The target was a bacterial mobilisation domain-containing protein from Gammaproteobacteria.

Target sequence: MENQKQILTRHEFMLSPDHQERLDAMVKDHPTINTRVGMIRALLDSKPIEQTTVVRLDQEHVNQIARLGNLLNQYARLAYTYASTGEPIAATVLHEKIDRANRLLSEILKEVRGDAA

Starting minibinder: MSRRERLEEIVRGLEEFVRKFRRLLRLAEELERDARRAGMSEEAIRAAEEIQRITREIIRFLERAIREIRRELA

This is the structural model for those sequences.
Amino acid sequence: MENQKQILTRHEFMLSPDHQERLDAMVKDHPTINTRVGMIRALLDSKPIEQTTVVRLDQEHVNQIARLGNLLNQYARLAYTYASTGEPIAATVLHEKIDRANRLLSEILKEVRGDAA
Amino acid sequence: MSRRERLEEIVRGLEEFVRKFRRLLRLAEELERDARRAGMSEEAIRAAEEIQRITREIIRFLERAIREIRRELA
Repeated sequence: MENQKQILTRHEFMLSPDHQERLDAMVKDHPTINTRVGMIRALLDSKPIEQTTVVRLDQEHVNQIARLGNLLNQYARLAYTYASTGEPIAATVLHEKIDRANRLLSEILKEVRGDAA
Repeated sequence: MSRRERLEEIVRGLEEFVRKFRRLLRLAEELERDARRAGMSEEAIRAAEEIQRITREIIRFLERAIREIRRELA
């Protein structure tokens, strides 16, 4: 909790009847927040509106991560081509490693794009 | 949530990304070794090497971002 006196600014805005009803229900159900403005402040501060727990990378880094996926697919195609030409590879182990890398990369992309919610 | 608490949560998220990218880096190193041992094409070896290069660049970027935020939190 901050120790400083805050300077507050007044704002006026309109809510639809549905939004007003939801806000009032949230206030009624809350054990310690008993005003509309208090609830609005709590919502802006955080939870239950999930906001910003996700790392946001710029588009350039998202593109680099997508390139990793393309390169992994290229590797996989070359590995399976090698297996199909009669060159023995430990296919089960190689497949497992490629799958683990794919799952990890998919997980990362989902988090970077904010799809984890 | 205060600005400090938000920044701390961002740092935790960045650290989790670094851990995941380091796991990916280890897997890519294994893929390169497997390609060399199996005698796979030079193209396959280069793909595994390029995965490692890009992953290291991303890790360095993330670690720099973590340092910047922690400096602000100090």

Every structure and outcome here was computed, and none was measured in a laboratory.

## Positions 48 and 50

With A to K at position 48 and E to K at position 50, the target was predicted to be bound far worse than by the template (the best design so far, here the starting one). On the binder's second helix, A48 had rested against target Y75, while E50 had formed a salt bridge with target R67 and touched L71. The variant had no reliable pose. Crowding at Y75 and repulsion from R67 were both plausible causes.

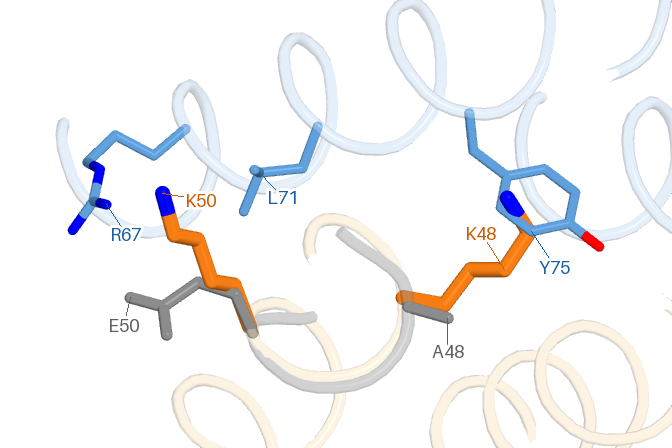
A48K and E50K laid onto the earlier pose near target R67, L71 and Y75, with old side chains gray, new ones orange and target residues blue. Throughout, dashed lines are the polar contacts of just the one model drawn; a bond that most other predictions lack is treated as absent in the text.

## Position 20

K to R at position 20 gave a looser predicted hold. On the first helix, K20 had lain across target L104 and I108 and paired with E107 and E111. The binder now docked differently, with R20 meeting target H95, I98, D99 and N102. Charge alone was apparently insufficient, and lysine's slimmer tip may have suited the original site better.

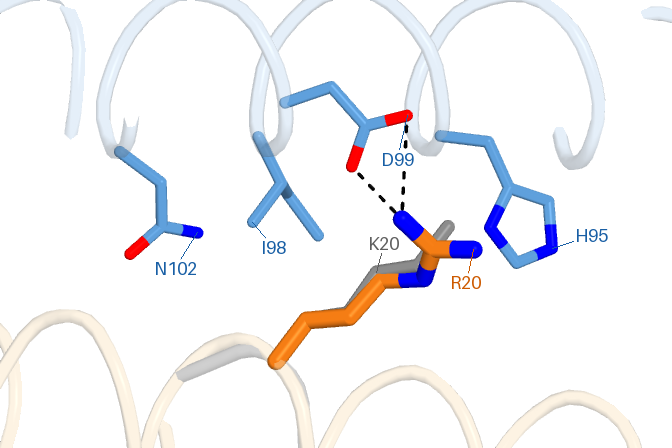
K20R with target H95, I98, D99 and N102, the old binder laid onto the new pose.

## Position 31

After L to V at position 31, the binder was predicted to bind far less readily. L31 had fitted against target Y75 and K97, with a backbone hydrogen bond to Y75, and no dependable pose survived its replacement. Valine is shorter and less comfortable in a helix, and either property could have disturbed that fit.

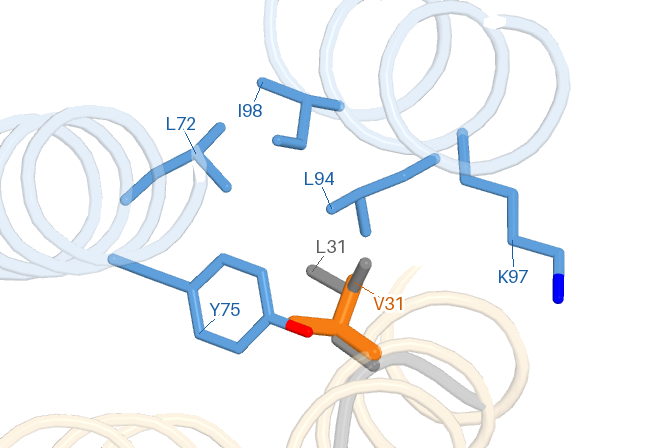
L31V laid onto the earlier pose among target L72, Y75, L94, K97 and I98.

## Positions 30 and 50

Together, E to D at position 30 and E to A at position 50 sharply reduced predicted affinity. Binder E30 had formed a salt bridge with target K97, as E50 had with R67. Aspartate shortened one acid and alanine removed the other. The model found no convincing pose, and neither substitution could be blamed individually.

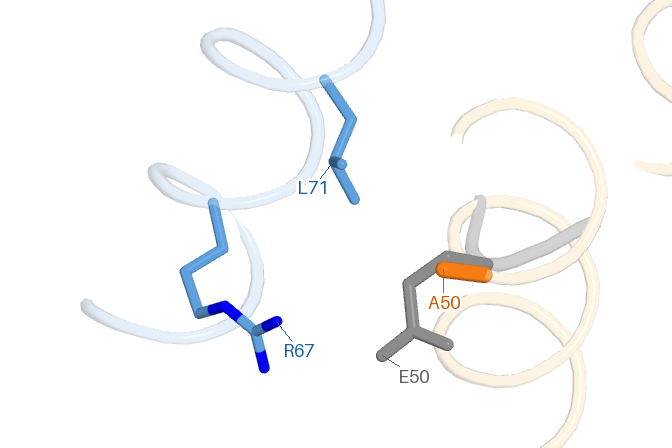
E50A laid onto the earlier pose beside target R67 and L71.

## Position 40

Once M to D was made at position 40, the modelled grip was looser than the template's. From the loop between the helices, M40 had nestled against target Y75, A79 and Y82. In the variant's altered pose, D40 paired with target R56 instead. A short, charged side chain was probably a poor match for that largely aromatic patch.

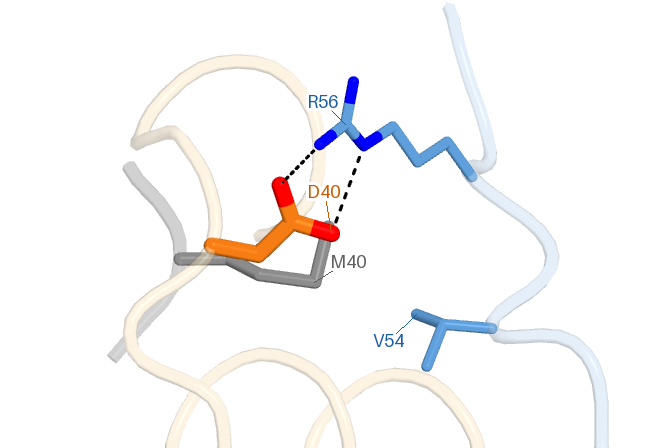
M40D with target V54 and R56, the old binder laid onto the new pose.

## Position 16

Following E to R at position 16, the target was predicted to be bound better. Neither side chain made a lasting target contact from this first-helix site, although binder I58 newly touched target Q64. Reversing a charge near the target's acidic residues may have helped, but the contacts did not establish why. This variant became the template.

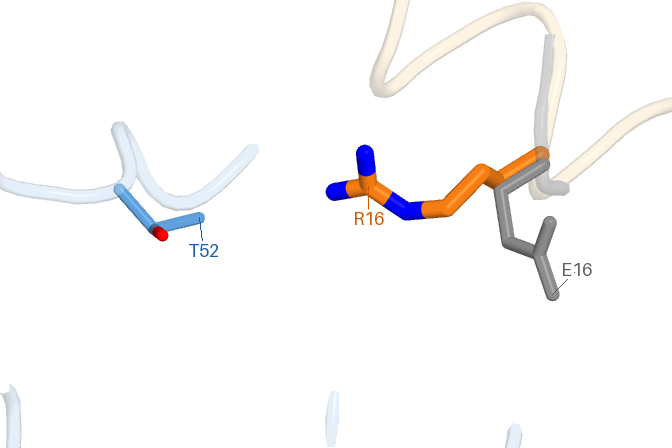
E16R beside target T52.

## Positions 20 and 21

Combining K to G at position 20 with F to W at position 21 left the predicted hold far looser. G20 only grazed target L104 and I108, and the salt bridges to E107 and E111 were gone. W21 kept the phenylalanine's contacts with target I65 and I108 and added L68. Lost charge pairing, glycine's flexibility or tryptophan's bulk could each have contributed.

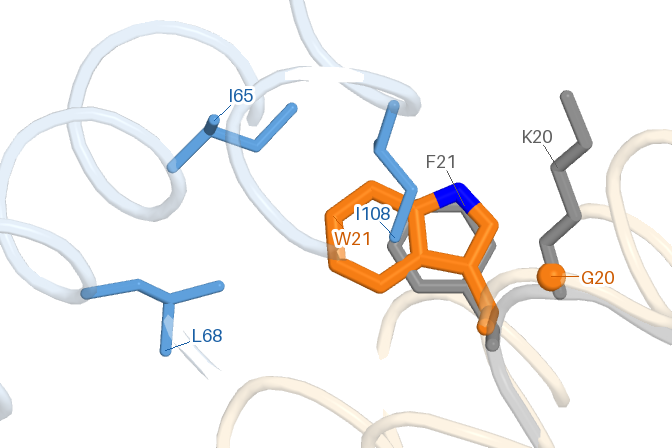
K20G and F21W with target I65, L68 and I108, the old binder laid onto the new pose.

## Positions 40 and 51

With M to Y at position 40 and I to T at position 51, the binder was expected to bind much less readily. The pose changed, and Y40 left the target's Y75, A79 and Y82 patch to brush V54. Binder I51 had sat against target L68, L71 and L72, whereas T51 met L57 and I65. A smaller, polar residue seemed ill suited to that leucine cluster, but its effect was not isolated.

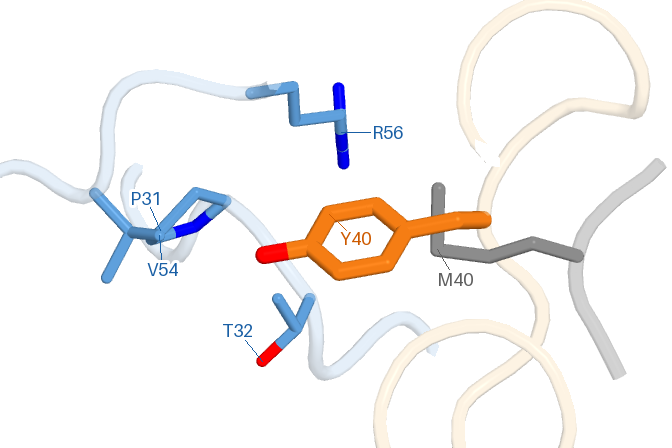
M40Y with target P31, T32, V54 and R56, the old binder laid onto the new pose.

## Position 70

R to E at position 70 was essentially neutral for predicted affinity. Neither residue engaged the target consistently from this site late in the second helix, which probably explained the tolerance of a charge reversal. The template kept arginine.

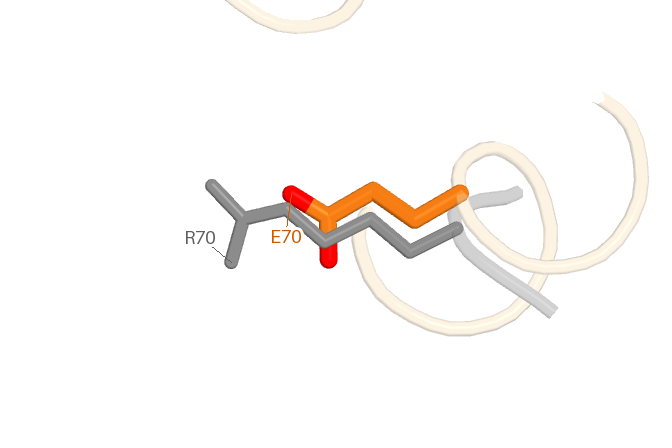
R70E, with no target residue close enough to be drawn.

## Position 24

Once L to A was made at position 24, the computed grip was far weaker. On the first helix, L24 had reached target A101, L104 and L105, but alanine touched only L104. The truncation probably left a gap in the hydrophobic packing, for which a new contact between binder F61 and target L57 did not compensate.

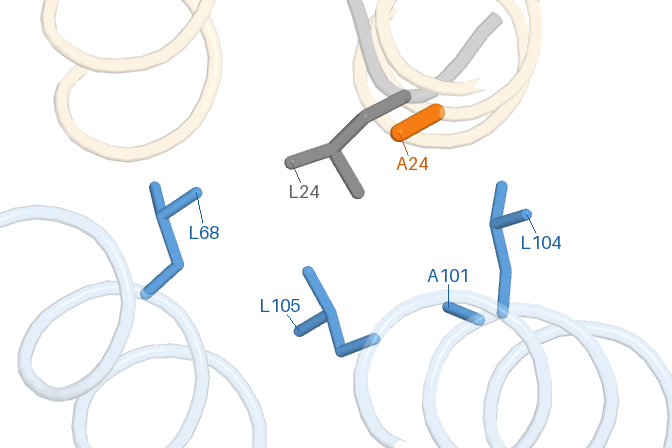
L24A among target L68, A101, L104 and L105.

## Position 14

Following L to R at position 14, the target was predicted to be bound better than by the template. There, L14 had no persistent target contact, while the longer arginine just reached the target's loop at V55 and R56. Binder E30 and E43 also gained packing against target K97 and Q74, respectively. These modest changes only partly explained the result. The variant, carrying R14 and R16, became the template.

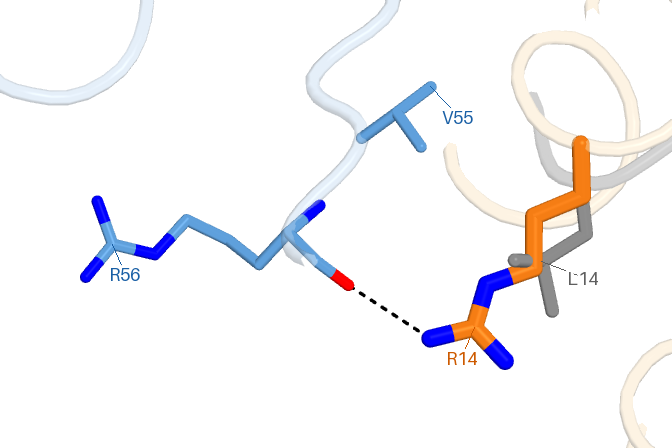
L14R beside target V55 and R56.

## Position 12

R to H at position 12 left the predicted hold about the same. Like the arginine, histidine made no regular target contact from this early part of the first helix, so there was probably little to lose. R12 stayed.

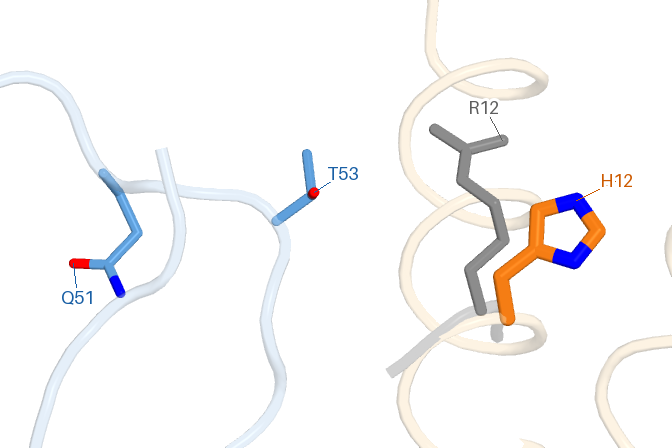
R12H near target Q51 and T53.

## Positions 17 and 35

With F to L at position 17 and A to S at position 35, the binder was predicted to bind more readily. L17 retained target V55 and V112 but gave up L57 and E111. At the far end of the same helix, A35 had simply leaned on target Y75, whereas S35 hydrogen-bonded to it. Binder R16 also gained a hydrogen bond to the backbone of target T53. The new polar contacts may have outweighed the lost packing, though neither substitution was tested alone. Both entered the template.

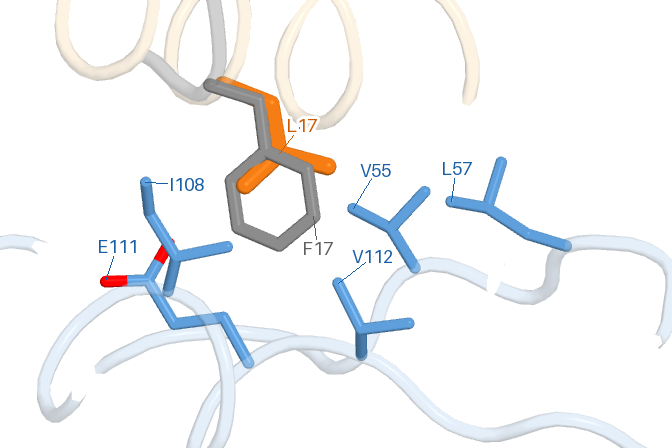
F17L among target V55, L57, I108, E111 and V112.

## Position 24 again

L to M at position 24 made little difference to predicted affinity. In this template L24 touched only target A101, and methionine added L104 and L105 without evident benefit. Alongside the alanine result, this suggested that a long hydrophobic side chain mattered more than its exact shape. Leucine was retained.

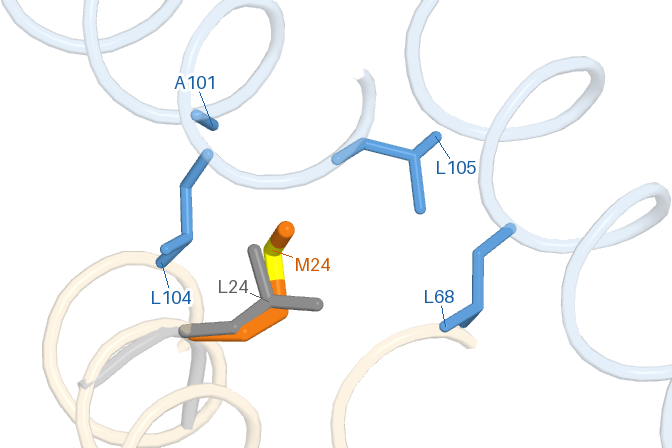
L24M among target L68, A101, L104 and L105.

## Position 44

Once A to Y was made at position 44, the modelled grip loosened. Near the start of the second helix, A44 had tucked against target Y75 and L78, but tyrosine kept only L78. Binder D34 lost target L94 and binder M40 lost target A79, despite some gains along the first helix. The ring probably wedged this end of the interface apart. It was not carried forward.

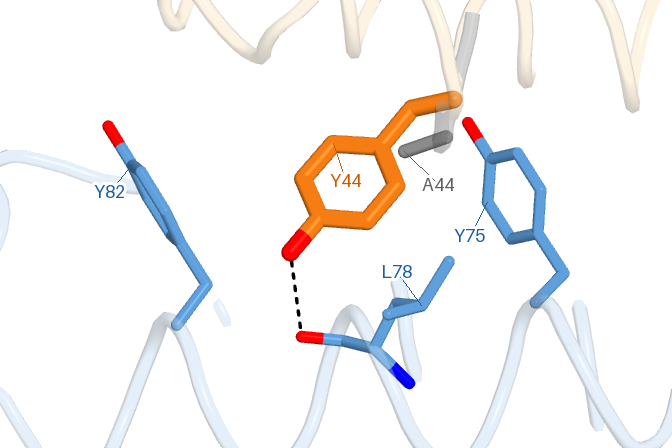
A44Y beside target Y75, L78 and Y82.

## Position 61

Following F to N at position 61, the target was predicted to be bound about as well as before. On the second helix, F61 had rested on target H61, which asparagine scarcely reached. That ring contact apparently contributed little, and the template was unchanged.

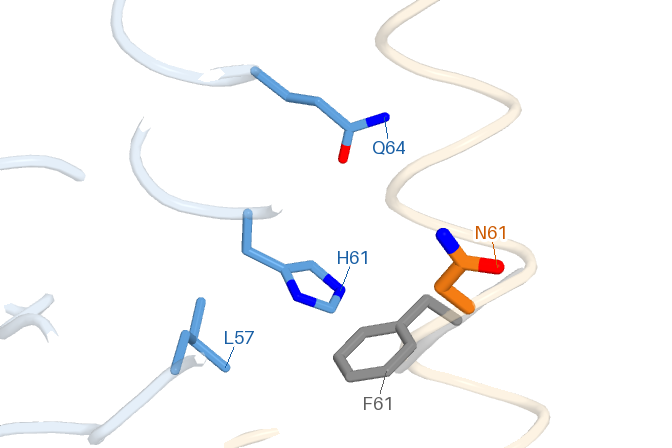
F61N near target L57, H61 and Q64.

## Position 61 again

F to W at position 61 made the predicted hold neither appreciably firmer nor looser. Tryptophan kept target H61, reached L57 and hydrogen-bonded to Q64, while binder D34 lost target L94. With both smaller and larger residues tolerated, this position seemed peripheral. Phenylalanine stayed.

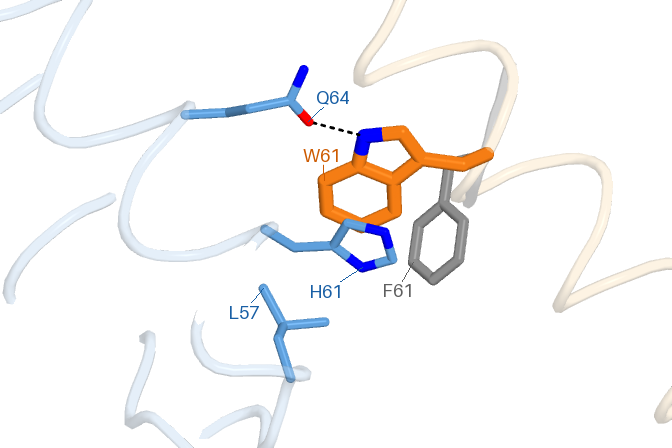
F61W near target L57, H61 and Q64.

## The final design and the target's preferences

The best design carried L to R at position 14, E to R at position 16, F to L at position 17 and A to S at position 35. It was predicted to bind far better than the starting design, with a confidently modelled interface. In it, binder R14 hydrogen-bonded to the backbone of target R56, and binder R16 formed a salt bridge with target E111.

Final sequence: MSRRERLEEIVRGRERLVRKFRRLLRLAEELERDSRRAGMSEEAIRAAEEIQRITREIIRFLERAIREIRRELA

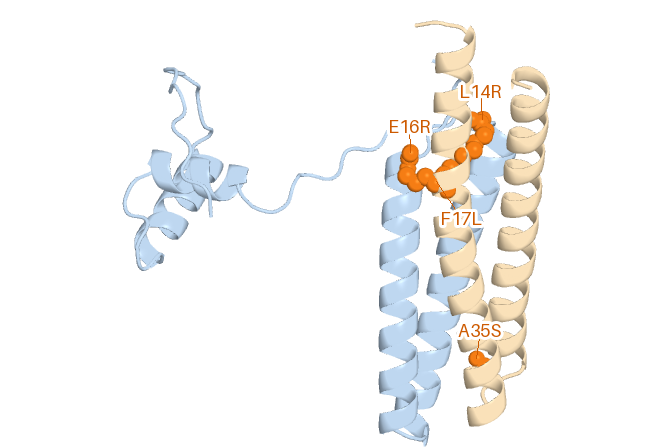
The final complex, with the target pale blue, the binder pale orange and side chains that differ from the start as orange spheres.

The predictions favored a well-fitted hydrophobic core: leucine or methionine at binder position 24 against target A101, leucine at 31 against Y75 and K97, and methionine at 40 against Y75, A79 and Y82. Binder F21 and I51 covered the target's other nonpolar patches, but were never varied alone. Small residues seemed to suit positions 35, 44 and 48 around target Y75, with serine at 35 supplying a hydrogen bond.

Around that core, the models favored lysine at binder position 20 facing target E107 and E111, and arginines at 14 and 16, with L17, near the target's loop from T53 to R56. Glutamates at 30 and 50 complemented target K97 and R67, though the evidence came from paired substitutions. Positions 12, 61 and 70 tolerated the changes tried. The predictions argued against shortening the hydrophobic side chains at 24 and 31, putting an acid at 40, adding bulk at 44, or treating arginine as interchangeable with lysine at 20.